Engineer: The target is Activator of Hsp90 ATPase homologue 1/2-like C-terminal domain-containing protein.

Target sequence: MNDQLSMFGEPENKPAQKLTKASLSKTIPVSAEKLYDRWLIPTFAGNWMFGEHMGDDGVGDMNNEVRPGGAFNYTVIRKGCEIVCSGEYEVIDRPNRLSFSWLENGEQTGLSAVEIQLEQAEEKTKLRVTLHVDRAIADDPSPIKQEWELRCKRLAAQLSRV

Starting minibinder: MTLLEIFELLKKINTQEIEILAKIYQFLQDQVEEIDKKNKGKNEEALKELKKAYKEVADALEEQIEKNEEGVRLYAEKIEKAKQ

The two are predicted to dock like this:
């Protein structure tokens, strides 16, 4: 029985969930352990996830509890305005897999979860990022994918420096 | 002083060193980016030498930060075991 029935017993209309995946990958000349840790060490993660390439001025407060169900918070500064990027870890399997939810200012952006998978071959590691998108919130997943392509491009550039 | 207190202090020392070194690291990487902007189509040799010096120090700091992060993980684990 629909527990959100109106006072006249008719069911309320609800937006349909439209769950989809968007993927990207990069091969980076570092170990899986080093690449994995760049997602979890706040100063490093703050530098590639946020900043001028994303239109941000920097990262303020950073809180990060790295365990299943643990929470993270990054206060992102954009021209004097605070944006709090936050989430909870679901899978932590260093150095192979990491997944976490994503909120901005406590609200869904359409990006519901980020999952990474690392596969090392010799001295290079393939990073695969899977973005779980609720299209009822973000009808077109392309802007979200483009944001994470910029982030991962920056991450790869940091780790490919000599 | 208890063993637990020792582990908390060792974790704290590593965490504090990461914070300090990461700020210096970020400054040096910002300077490398500024040098790259200035060196487009100009006299490259003096700027190349300065960039190399900044990168060498930044690389050493990154290596130390990675060691400190290993310490943070180690003592976090020891703290959790000691509380059980």

Analyst: All structures and binding outcomes here are computed predictions, not measurements.

Engineer: Binder Glu62 forms salt bridges with target Lys34 and Arg38, Ile65 rests on target Phe44, and Glu66 grazes Lys34. Do Glu62→Arg, Ile65→Gln and Glu66→Lys together reduce affinity?

Analyst: Yes, predicted affinity decreases, and no reliable pose emerges. Positive charges facing basic residues and a polar group against phenylalanine could each contribute.

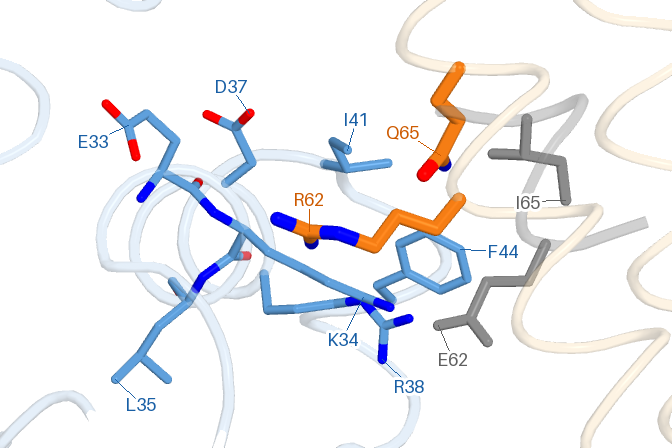
Glu62→Arg and Ile65→Gln overlaid on the parent's pose near target Lys34, Arg38 and Phe44, with old side chains gray, new ones orange and target residues blue. In every panel, a dashed line is a polar contact in that particular model; the text counts only contacts that most of the models share.

Engineer: How does binding shift with only Ile65→Val, at that contact with target Phe44?

Analyst: It shifts downward in the prediction, and the binder's placement is uncertain. Valine is still hydrophobic but one carbon smaller, so reaching the ring probably matters.

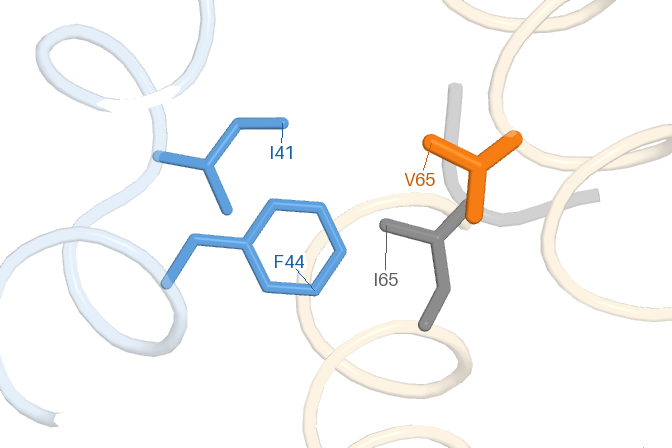
Ile65→Val beside target Ile41 and Phe44.

Engineer: Binder Lys55 touches target Val162 and hydrogen-bonds to its backbone. Would Lys55→Glu hurt, combined with Glu62→Gly and Ile65→Trp at the salt bridges and Phe44 contact?

Analyst: Yes, it's predicted to hurt, leaving no dependable pose. Glycine cannot form those bridges and may loosen the helix, while tryptophan may be too bulky, but the effects can't be separated.

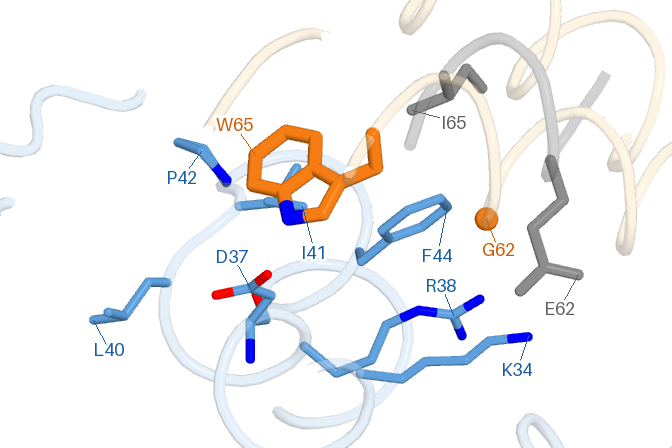
Ile65→Trp and Glu62→Gly overlaid on the parent's pose near target Lys34, Arg38 and Phe44.

Engineer: Binder Arg73 pairs with target Asp37 but also lies against target Arg94. Any binding benefit from Arg73→Leu?

Analyst: Yes, a predicted benefit, so this becomes the parent. Leu73 still contacts Arg94, while binder Val72 now meets target Val66 and binder Lys11 hydrogen-bonds to that valine's backbone. Relieving repulsion between the arginines apparently outweighs losing a salt bridge.

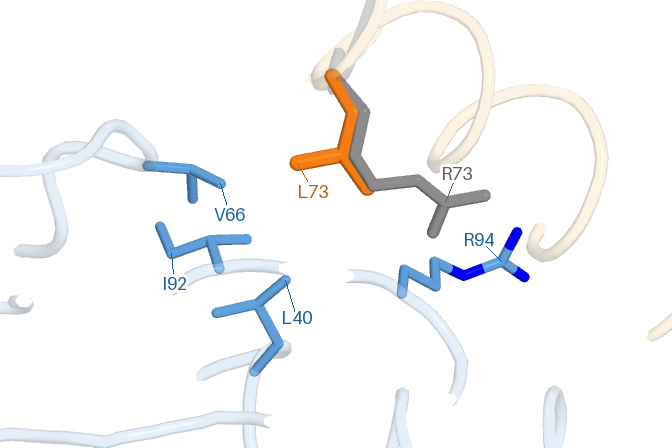
Arg73→Leu near target Val66 and Arg94, with the old binder overlaid on the new pose.

Engineer: Binder Asp30 forms a salt bridge with target Arg161. Does Asp30→Ser make the binder stick better?

Analyst: No, modelled binding gets worse. Serine finds no lasting contact, suggesting that a small neutral hydroxyl cannot replace the charge pairing.

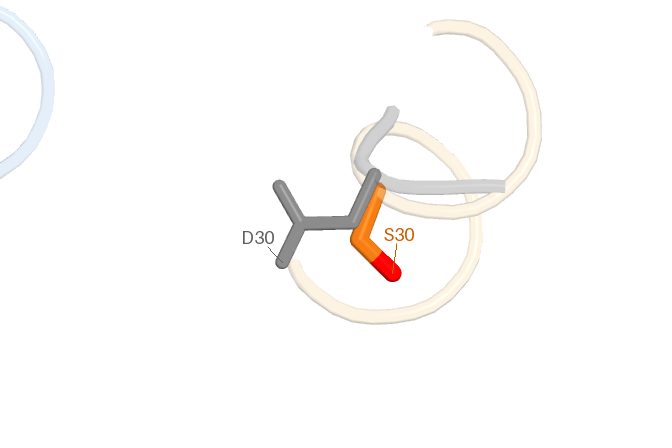
Asp30→Ser with the old binder overlaid on the new pose and no target residue near enough to draw.

Engineer: Binder Glu62 still bridges target Lys34 and Arg38. Does Glu62→Tyr reduce affinity?

Analyst: Yes, computed affinity falls. The binder adopts a different pose, with Tyr62 against target Arg161 and hydrogen-bonded to the backbone of target Leu159. The acid probably helps hold the second helix in place.

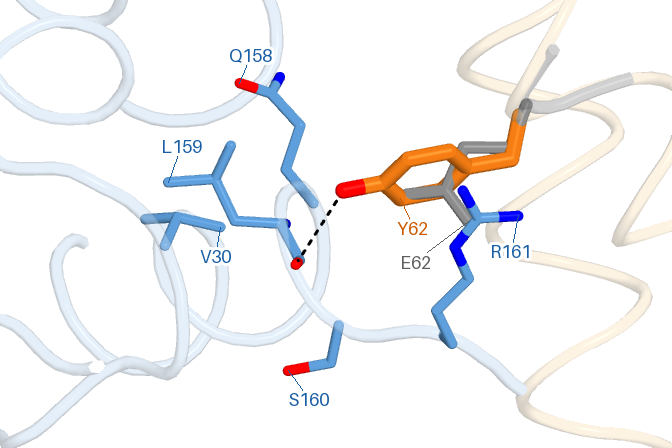
Glu62→Tyr near target Leu159 and Arg161, with the old binder overlaid on the new pose.

Engineer: Binder Ile18 sits against target Ile41. How does binding shift, if at all, with Ile18→Arg?

Analyst: It's predicted to shift downward. Arginine still reaches Ile41, but binder Lys11 and Val72 let go of target Val66. A long, charged side chain at this nonpolar spot may disturb how the binder sits.

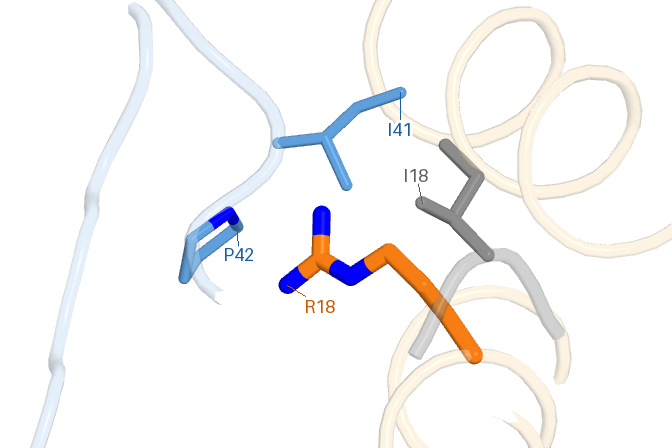
Ile18→Arg beside target Ile41 and Pro42.

Engineer: Binder Glu69 touches target Asp37, Leu40 and Arg94. Would Glu69→Met hurt binding?

Analyst: No, it's predicted to help a great deal, and this is the new parent. Met69 keeps those neighbours and adds target Ile41. Binder Glu19 gains contacts with target Pro42 and Thr43, though binder Tyr25 loses a hydrogen bond to target Arg38. Methionine likely removes repulsion from Asp37 while fitting a flexible, nonpolar chain against the hydrophobic residues.

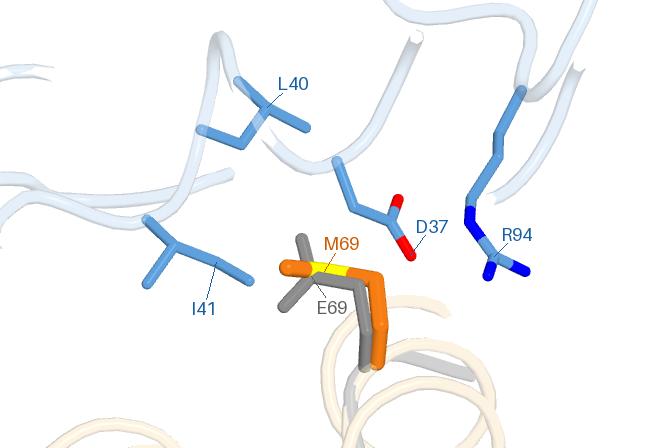
Glu69→Met among target Asp37, Leu40, Ile41 and Arg94.

Engineer: Binder Gln26 touches target Thr43 and Phe44 and hydrogen-bonds to target Asn47. Binder Asp36 has no stable partner, and Glu66 lies against the target's Glu33. Do Gln26→Asn, Asp36→Ile and Glu66→Ser make it stick better?

Analyst: Yes, predicted binding improves, and all three carry forward. Asn26 keeps only Phe44, Ile36 brushes target Val162, and Ser66 hydrogen-bonds to target Arg94. The binder's own Glu33 and Tyr54 also gain contacts with Val162, while binder Lys55 loses its packing there. Removing an acid beside another acid may help, but no single mutation can take the credit.

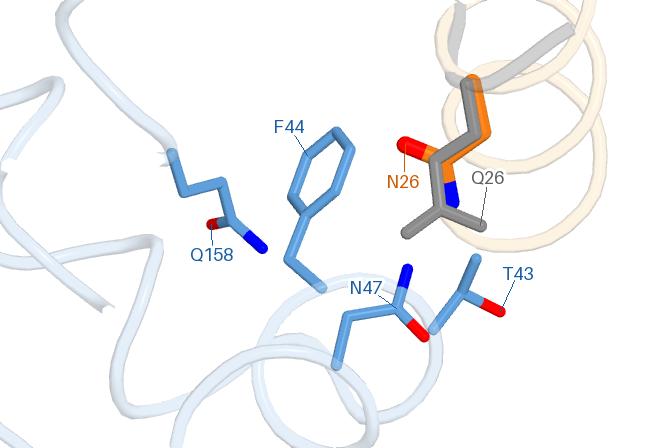
Gln26→Asn near target Thr43, Phe44 and Asn47.

Engineer: Binder Glu19 touches target Pro42 and hydrogen-bonds to target Thr43, Tyr25 leans on target Phe44, and Glu70 skims target Arg94. Any benefit from Glu19→Gly, Tyr25→Ile and Glu70→Thr?

Analyst: No benefit or harm is predicted, so the parent stays. Gly19 hardly reaches Thr43, Ile25 retains Phe44, and Thr70 hydrogen-bonds to Arg94. Gains around Arg94 may offset the losses.

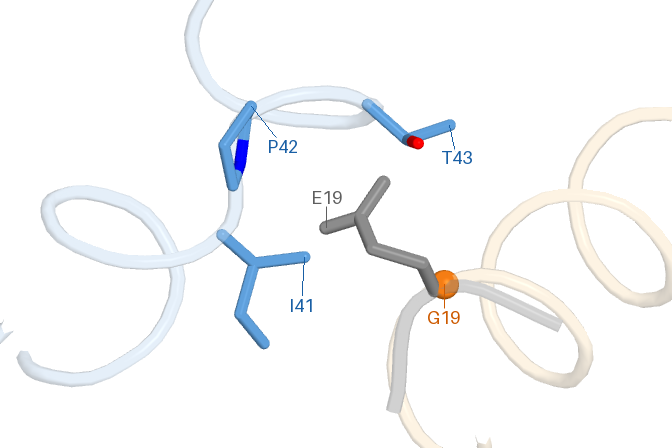
Glu19→Gly beside target Pro42 and Thr43.

Engineer: Binder Ala22 nestles against target Thr43 and Phe44, while binder Lys23 and Glu70 just brush target Thr43 and Arg94, respectively. Do Ala22→Arg, Lys23→His and Glu70→Asp reduce affinity?

Analyst: Yes, predicted affinity drops sharply. Arg22 contacts Phe44, His23 meets target Asp56, and Asp70 forms a salt bridge with Arg94, but binder Glu19 loses target Pro42 and Thr43. Arginine may crowd a space suited to alanine, although this variant doesn't isolate it.

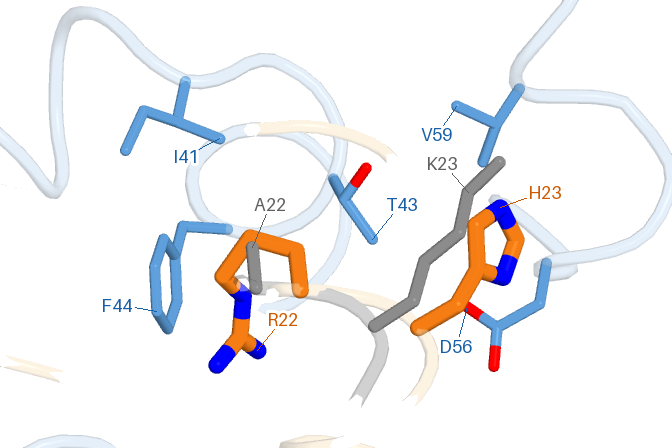
Ala22→Arg and Lys23→His near target Thr43, Phe44 and Asp56.

Engineer: Back at the contact with target Ile41, how does binding shift with Ile18→Thr?

Analyst: It doesn't shift appreciably in the prediction, so Ile18 stays. Threonine keeps the Ile41 contact. Its compact, branched shape resembles isoleucine's, which may be why it is tolerated where arginine isn't.

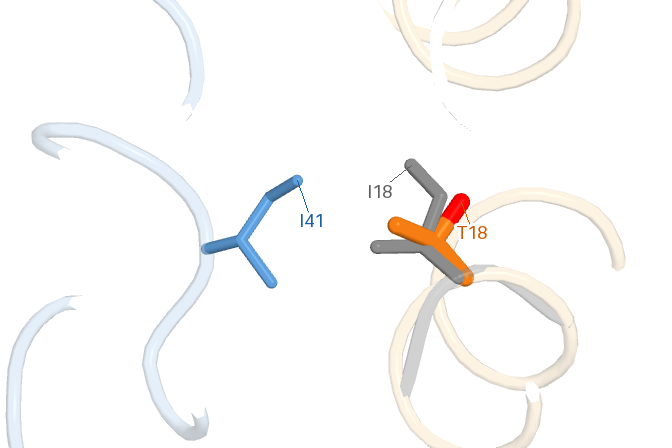
Ile18→Thr beside target Ile41.

Engineer: Binder Glu19 holds target Pro42 and Thr43. Binder Gln29 hydrogen-bonds to target Arg161 and Val162, and binder Glu33 touches both, forming a salt bridge with the arginine. Would Glu19→Tyr, Gln29→Trp and Glu33→Asp hurt?

Analyst: Yes, they're expected to hurt. Tyr19 moves to target Met62, Trp29 lies against Arg161 and Val162 without those hydrogen bonds, and Asp33 keeps only the bridge. Binder Asp30 also loses its bridge to Arg161. The added bulk may be a poor trade for these polar contacts.

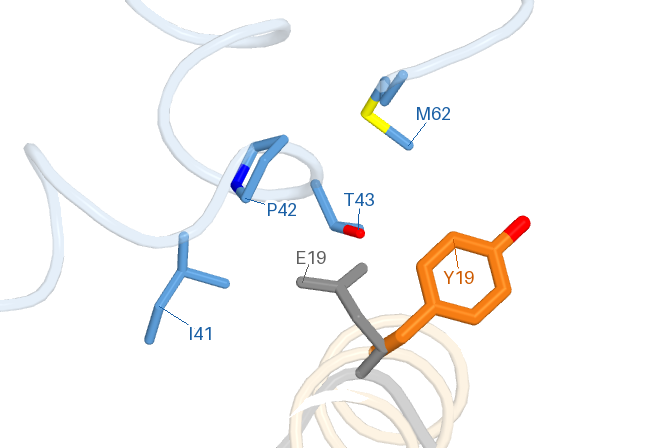
Glu19→Tyr near target Pro42, Thr43 and Met62.

Engineer: Binder Tyr25 contacts target Phe44, Ile36 grazes target Val162, and Leu73 rests on target Arg94. Do Tyr25→Leu, Ile36→Val and Leu73→Arg make it stick better?

Analyst: No, computed binding worsens. Leu25 keeps Phe44, but neither Val36 nor Arg73 holds a steady contact. Restoring a positive charge near Arg94 is a plausible cause, given the earlier single mutation at 73, though the other two may contribute.

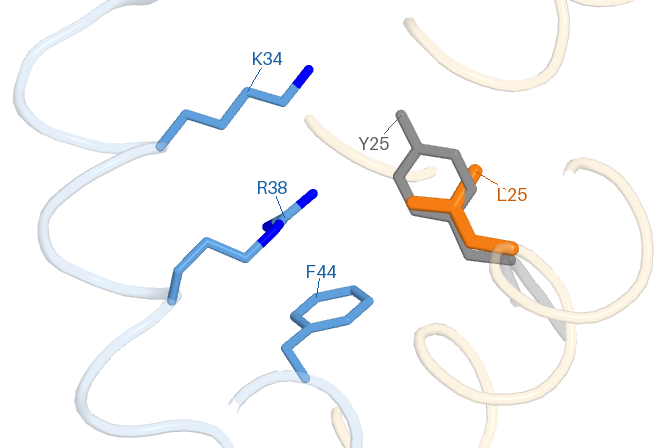
Tyr25→Leu near target Lys34, Arg38 and Phe44.

Engineer: Any benefit from Gln29→Glu alone, where the binder's glutamine hydrogen-bonds to target Arg161 and the Val162 backbone?

Analyst: No predicted benefit and no harm, so the parent stands. Glu29 gains a salt bridge with Arg161, but both it and binder Tyr54 lose their hydrogen bonds to Val162. Glutamate lacks glutamine's donor group, and the gain and losses seem to cancel.

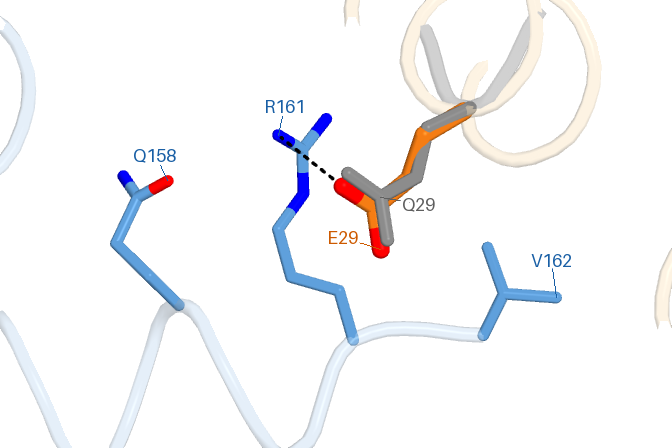
Gln29→Glu beside target Arg161 and Val162.

Engineer: Binder Asn26 touches target Phe44. Does Asn26→Glu reduce affinity?

Analyst: No, modelled affinity seems steady, and Asn26 stays. The longer glutamate keeps Phe44, reaches target Thr43 and hydrogen-bonds to target Asn47. The contacts don't explain why that brings no gain.

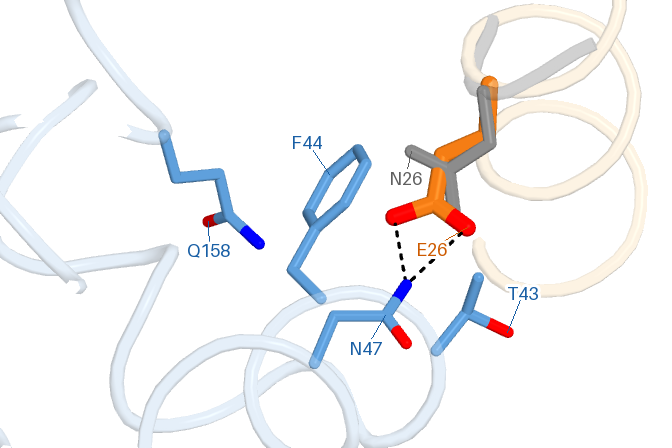
Asn26→Glu near target Thr43, Phe44 and Asn47.

Engineer: Binder Tyr25 and Asn26 both meet target Phe44, while Asn68 has no regular partner. How does binding shift with Tyr25→Lys, Asn26→Leu and Asn68→Asp?

Analyst: It's predicted to stay about level, leaving the parent unchanged. Lys25 and Leu26 both contact Phe44, and Asp68 remains unengaged. Lysine's hydrocarbon stretch may preserve enough packing, even with its charge near target Lys34 and Arg38.

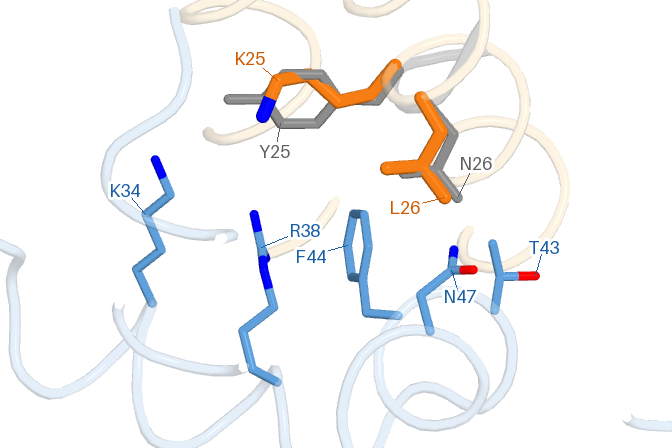
Tyr25→Lys and Asn26→Leu near target Lys34, Arg38 and Phe44.

Engineer: Binder Lys23 skims target Thr43, Tyr54 touches target Val162 and hydrogen-bonds to its backbone, and Met69 sits among target Asp37, Leu40, Ile41 and Arg94. Would Lys23→Asp, Tyr54→Ala and Met69→His hurt?

Analyst: Yes, they're predicted to hurt badly. Asp23 and Ala54 make only glancing contacts. His69 hydrogen-bonds to Asp37 and keeps Leu40 but loses Ile41 and Arg94, and binder Glu19 releases target Pro42 and Thr43. Thinner packing at both 54 and 69 probably contributes, in unknown shares.

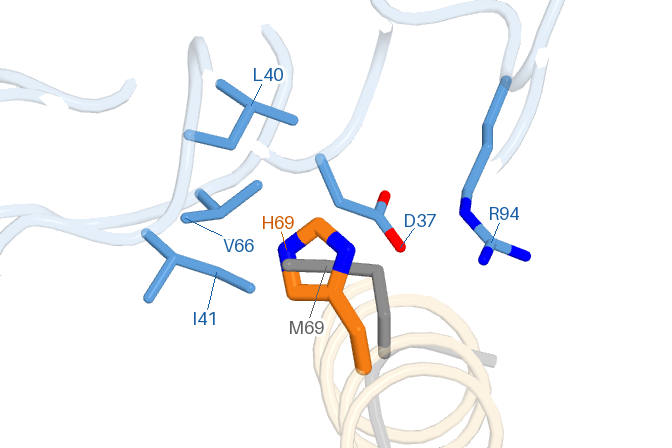
Met69→His among target Asp37, Leu40, Ile41 and Arg94.

Engineer: Which design comes out best overall?

Analyst: The one carrying Gln26→Asn, Asp36→Ile, Glu66→Ser, Glu69→Met and Arg73→Leu. It has a confidently modelled interface and is predicted to bind far better than the start.

Its sequence: MTLLEIFELLKKINTQEIEILAKIYNFLQDQVEEIIKKNKGKNEEALKELKKAYKEVADALEEQISKNMEGVLLYAEKIEKAKQ

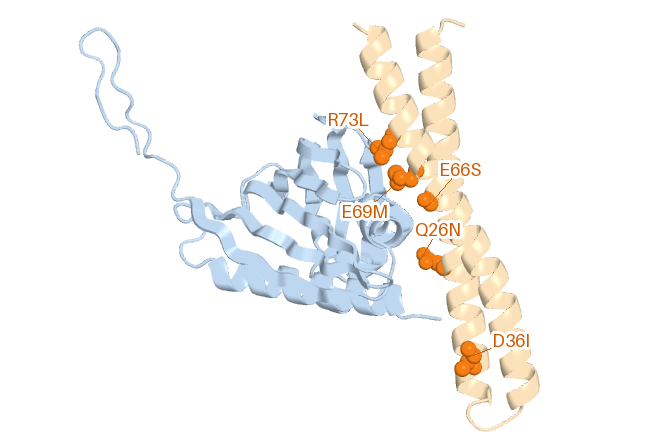
The whole final complex, with the target pale blue, the binder pale orange and side chains that differ from the start as orange spheres.

Engineer: What does this target want from a binder?

Analyst: On the binder's second helix, the predictions favor nonpolar side chains: methionine at 69 against target Leu40 and Ile41, leucine at 73 against target Arg94, and isoleucine at 65 against target Phe44, where even valine falls short. They also favor acids facing the target's basic residues, with binder Glu62 at Lys34 and Arg38 and binder Asp30 at Arg161.

On the first helix, they favor isoleucine or threonine at 18 and accept glutamine or glutamate at 29. Positions 25 and 26 appear to tolerate varied side chains that reach Phe44. Keeping binder Ala22 small and Tyr54 against target Val162 also looks preferable, though that rests on combined mutations.

The predictions argue against an acid at 69 beside target Asp37, arginine at 18 or 73, and giving up the acids at 30 and 62.